Scientist: How does a nanobody grip a patch where greasy side chains and exposed backbone lie beside a helix crowded with charges? That is the problem on this flavodoxin family protein from Fusobacteriaceae.

The target sequence is MTDRTLVVYSSLTGNTKAVAEKIFDIIEGDKEIVSINNIKNVDTDNFQKIIIGFWVDKGTADKRTKDFIKTLSNKKIAFLGTLGADPESQHGNDVRERVSKLCSEKNTLLGGFLCRGKIDPKLVEKMGKFPFKLVHPLTPERLARIEAAKSHPNEKDFLEAQEYFKNIL

The starting nanobody, numbered sequentially along its chain, is QVQLVESGGGLVRPGGSLRLSCAASGSTRTPSSMGWYRQAPGKQRELVARISRDGGTNYADSVKGRFTISRDNAKNAVYLQMNSLKPEDTAVYYCNAIYLGRFVNPYWGQGTQVTVSS

Colleague: All the structures and outcomes we discuss are model predictions, not experimental results.

Scientist: Take V104L in CDR3. The valine nestles among target F79, R96, L109, G111 and G112, and its backbone hydrogen-bonds to target Y164.

Colleague: Predicted affinity is far lower than for the start, and no reliable binding pose emerges. The pocket may be too tight for leucine's extra carbon and different branching.

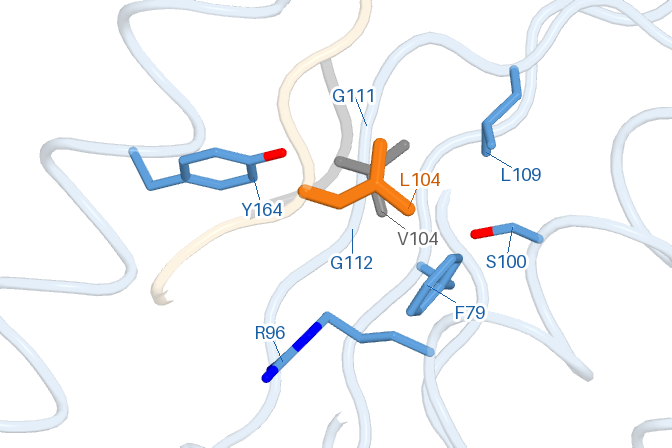
V104L near target F79, L109 and Y164, with the old side chain gray, the new one orange and target residues blue. Throughout, dashed lines are the polar contacts of just the one model drawn; the text follows the consensus of the predictions, so the two can differ.

Scientist: What about N58D in CDR2, where asparagine hydrogen-bonds to the backbone of target E105?

Colleague: It underperforms badly in silico, with no dependable placement on the target. Aspartate lacks the amide donor and brings negative charge toward a glutamate, and either could hurt.

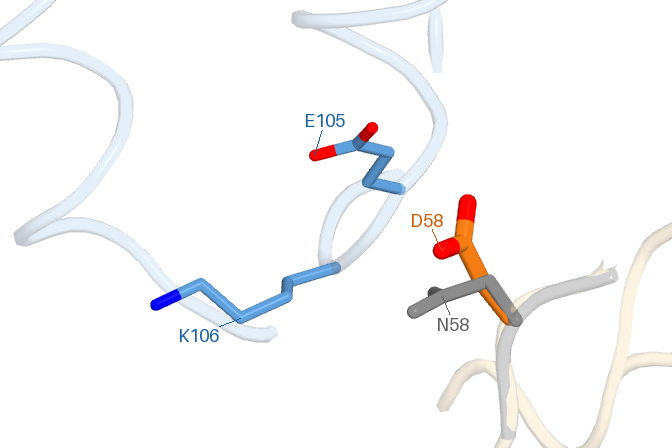
N58D, laid onto the earlier design's pose, beside target E105 and K106.

Scientist: In CDR3, R102 lies against target E88, forms salt bridges with E88 and E160, and hydrogen-bonds through its backbone to target R96. What does R102A do?

Colleague: It lowers predicted affinity. Only the backbone bond remains, so the arginine's reach and charge probably help on this acidic patch.

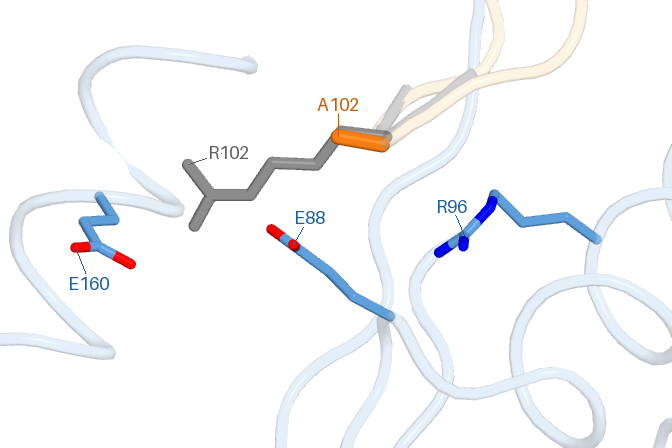
R102A with target E88, R96 and E160.

Scientist: Next is G101L+V104A. The CDR3 glycine makes a backbone hydrogen bond to target R96, and the valine occupies its pocket.

Colleague: The pair underperforms in silico. L101 loses that bond and only grazes target N93 and R96. A104 keeps most of its neighbours and adds a backbone bond to target G112, but lets go of L109 and G111. Either mutation could be responsible.

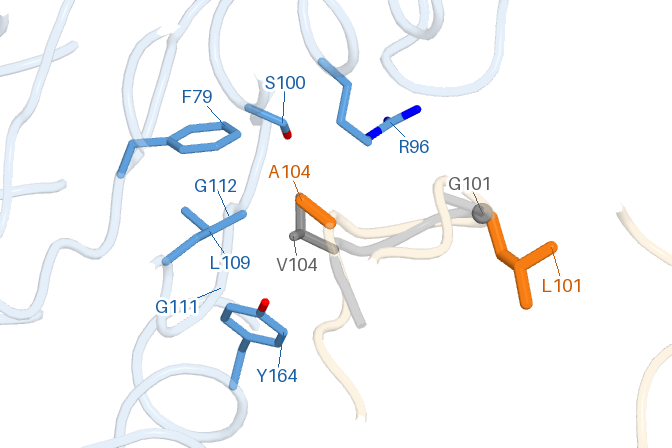
G101L+V104A with target F79, R96, L109 and G112.

Scientist: R50 in CDR2 rests on target S104. How does R50K fare?

Colleague: Predicted affinity is much lower, and the complex has no convincing pose. Lysine keeps the charge, which suggests that arginine's length or flat guanidinium group matters.

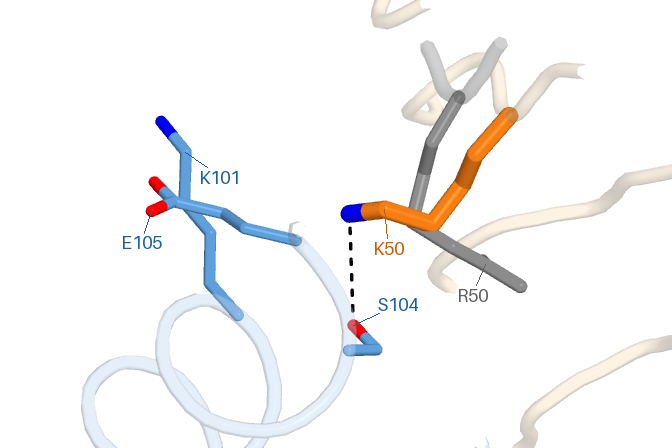
R50K near target K101, S104 and E105.

Scientist: And G101I alone, at the glycine bonded to target R96?

Colleague: It underperforms by a wide margin in silico. I101 finds no stable contact with the target. The loop may need glycine's backbone freedom, which a beta-branched residue particularly restricts.

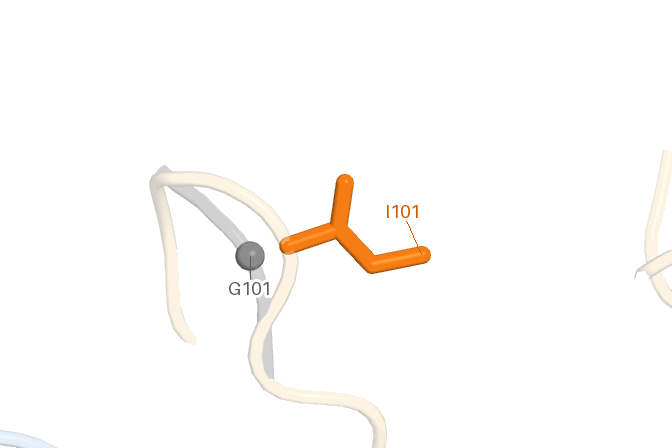
G101I, with no target residue near enough to be drawn.

Scientist: Consider F103V+P106R in CDR3. The phenylalanine sits against target F113 and Y164, and the proline against target L110.

Colleague: Here predicted affinity is far lower, with no trustworthy pose. Removing an aromatic ring could cost packing, and replacing proline could loosen the loop, but this step cannot separate the two.

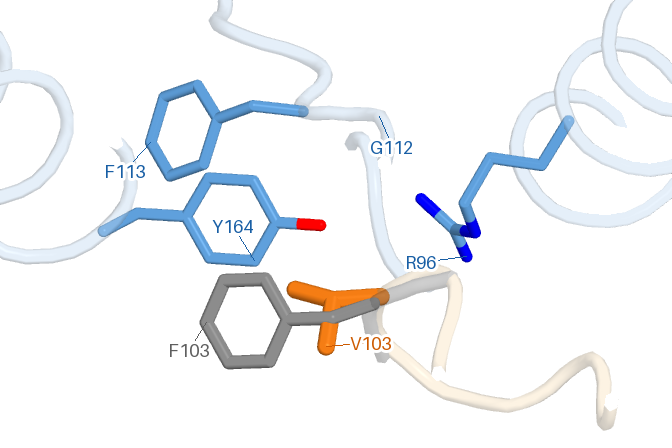
F103V, from F103V+P106R, with target F113 and Y164.

Scientist: How about V104I+P106N, changing the pocket valine and that same proline on target L110?

Colleague: That also underperforms heavily in silico. I104 stays in the pocket but loses target R96 and the bond to Y164. N106 trades the L110 contact for a hydrogen bond to the target's L109 backbone. The loop may sit less well, though neither mutation can be singled out.

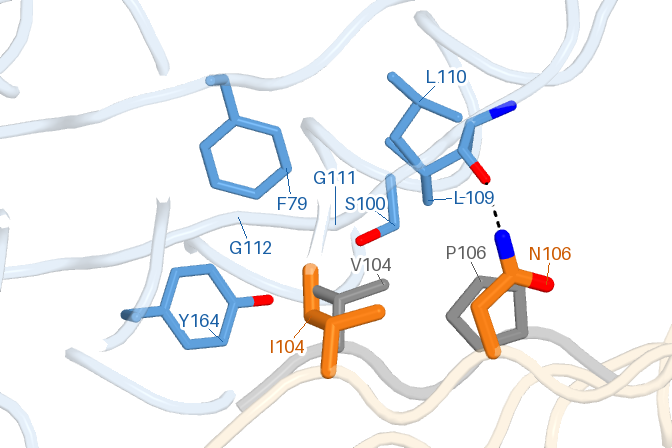
V104I+P106N with target F79, L109, L110 and Y164.

Scientist: Over in CDR1, S32 only brushes target E97. What happens with S32F?

Colleague: It outperforms the start in silico and becomes the best design so far. The ring lies across target E97, S100 and K101. Glutamate and lysine have nonpolar stems beneath their charged tips, and covering those probably explains the gain.

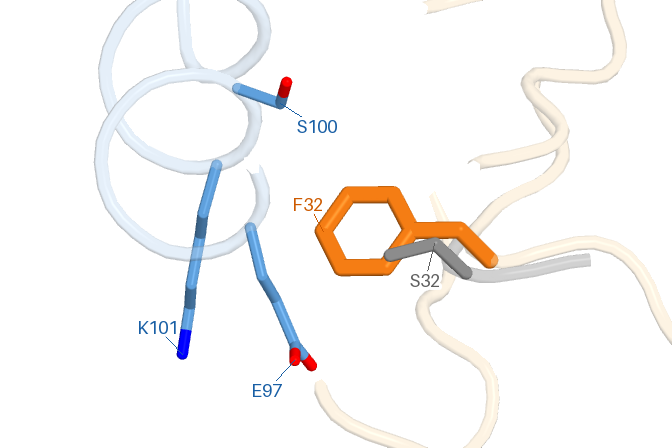
S32F with target E97, S100 and K101.

Scientist: With F32 carried forward, take N58K+R102Y. N58 now just skims target E105, while R102 keeps its salt bridge to E88 and its backbone bond to R96.

Colleague: Predicted affinity is lower than for the best design so far. K58 also hardly meets E105. Y102 lies against target E88 and E160 and hydrogen-bonds to the latter, but both of the arginine's bonds are gone. Elsewhere, binder F32 slips off target S100, while binder L47 and V104 gain contacts. The lost salt bridge would fit the R102A result, though the lysine may contribute.

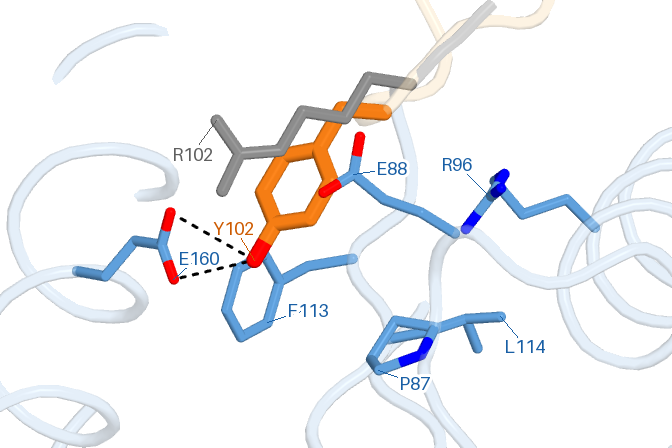
R102Y, from N58K+R102Y, with target E88, R96 and E160.

Scientist: What of F32E+F103M? F32 covers target E97, S100 and K101, and F103 leans on target F113 and Y164.

Colleague: In silico, it underperforms severely. E32 keeps only E97, placing like charges together. M103 retains both aromatic partners, and binder V104 gains a backbone bond to target G112. Repulsion is a plausible cause, but losing either ring could matter too.

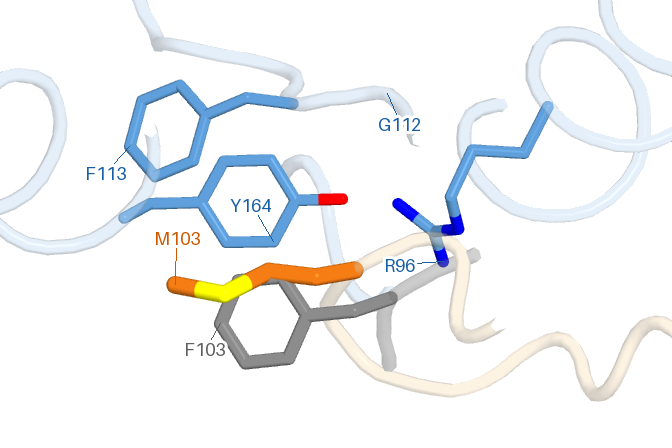
F103M, from F32E+F103M, with target F113 and Y164.

Scientist: V104T puts a hydroxyl in place of one methyl on the valine lying against target F79, R96 and L109. What follows?

Colleague: Much lower predicted affinity. T104 gains a hydrogen bond to target S100 and a backbone bond to G112, and nearby binder residues add contacts, but it loses F79 and R96. The new bonds apparently cannot repay burying a polar group in a greasy pocket.

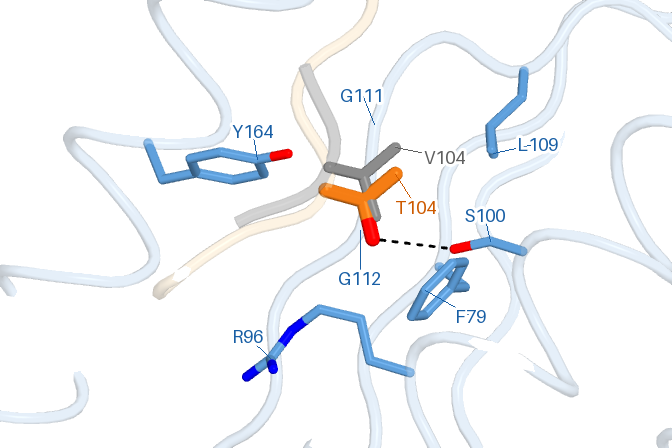
V104T with target F79, R96, S100 and G112.

Scientist: And V104I by itself, in that pocket beside target F79 and L109?

Colleague: Again, predicted affinity is far lower. Isoleucine keeps all of valine's partners, so the contacts do not explain it. Together with the leucine result, it suggests little room for another carbon.

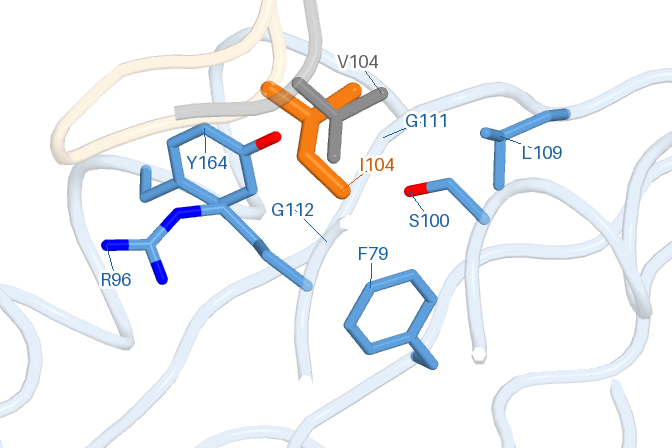
V104I with target F79, R96, L109 and Y164.

Scientist: Take F32Q+I98Y. F32 spans target E97, S100 and K101, and I98 in CDR3 touches target L109.

Colleague: This step underperforms sharply in silico and yields no credible pose. Glutamine may cover the helix poorly, or tyrosine may crowd L109; the cause remains open.

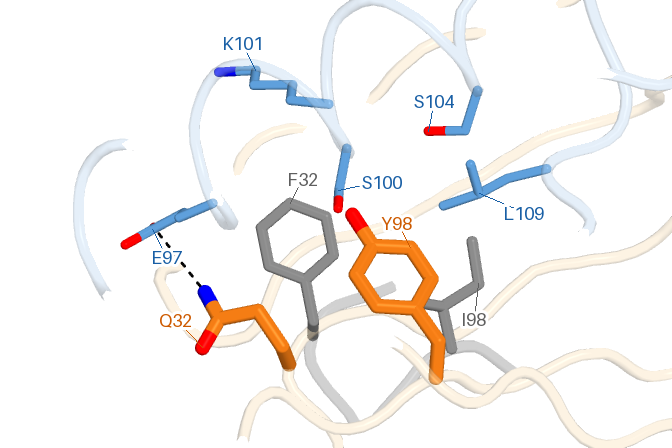
F32Q+I98Y with target E97, S100, K101 and L109.

Scientist: What about F32L+F103Y, replacing the ring on target E97, S100 and K101 and the ring on target F113 and Y164?

Colleague: Predicted affinity is higher, making this the best design so far. L32 holds E97 and S100 but releases K101, which now forms a salt bridge with binder D54. Y103 keeps both aromatic partners. The smaller leucine may leave room for that bridge, although neither mutation can take the credit alone.

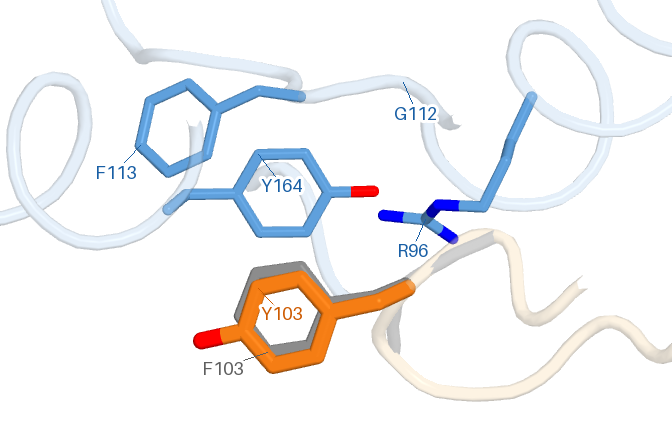
F103Y, from F32L+F103Y, with target F113 and Y164.

Scientist: Keeping L32 and Y103, how does R50F+N58F do? R50 now touches target S104 and hydrogen-bonds to its backbone, and N58 rests on target E105.

Colleague: It underperforms greatly in silico, with no reliable pose. Phenylalanine cannot donate arginine's hydrogen bond, and two rings may suit this polar surface poorly, but their effects cannot be separated.

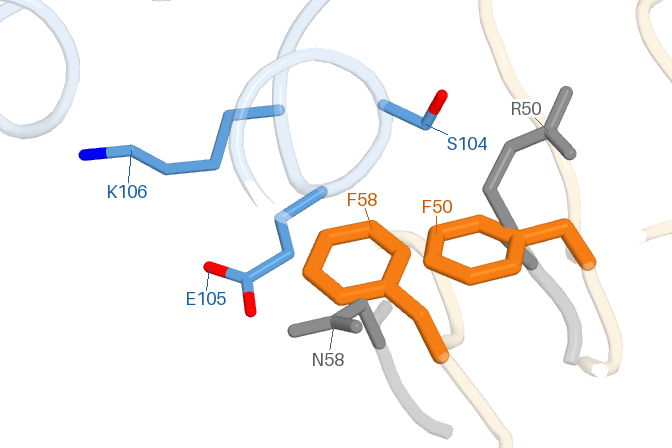
R50F+N58F near target S104, E105 and K106.

Scientist: Which design is best overall?

Colleague: The one carrying S32L+F103Y relative to the start. Its predicted affinity is far higher than the starting nanobody's, and its interface is modelled with confidence.

Its sequence is QVQLVESGGGLVRPGGSLRLSCAASGSTRTPLSMGWYRQAPGKQRELVARISRDGGTNYADSVKGRFTISRDNAKNAVYLQMNSLKPEDTAVYYCNAIYLGRYVNPYWGQGTQVTVSS

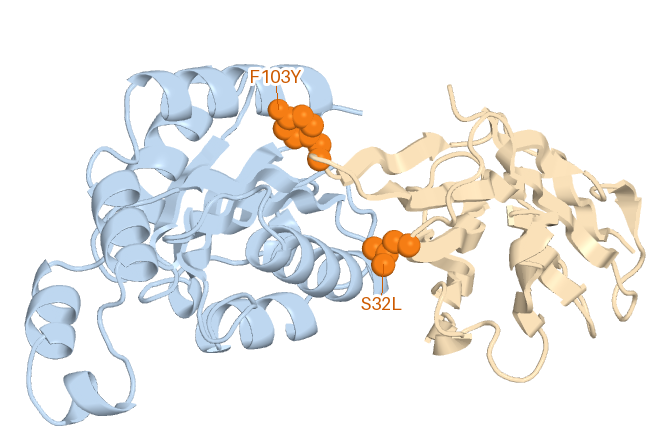
The final complex, with the target pale blue, the binder pale orange and the side chains at S32L+F103Y as orange spheres.

Scientist: So what does this target want from a binder?

Colleague: The predictions favor a closely fitted CDR3: valine at 104 in the pocket by target F79 and L109, glycine at 101 beside target R96, arginine at 102 for target E88, and an aromatic ring at 103 against target F113 and Y164. Binder I98 and P106, with framework Y37 and W108, cover target T108 to L110, though none is changed alone.

On the target's charged helix, they favor a hydrophobic side chain at binder position 32, arginine at 50 and asparagine at 58. In the final model, binder R53 and D54 also pair with target E97 and K101. The things to avoid are a larger or polar residue at 104, bulk at 101, lysine at 50, aspartate at 58 and probably an acid at 32. Even conservative swaps can sharply lower predicted affinity here, and added hydrogen bonds need not make up for a poorer fit.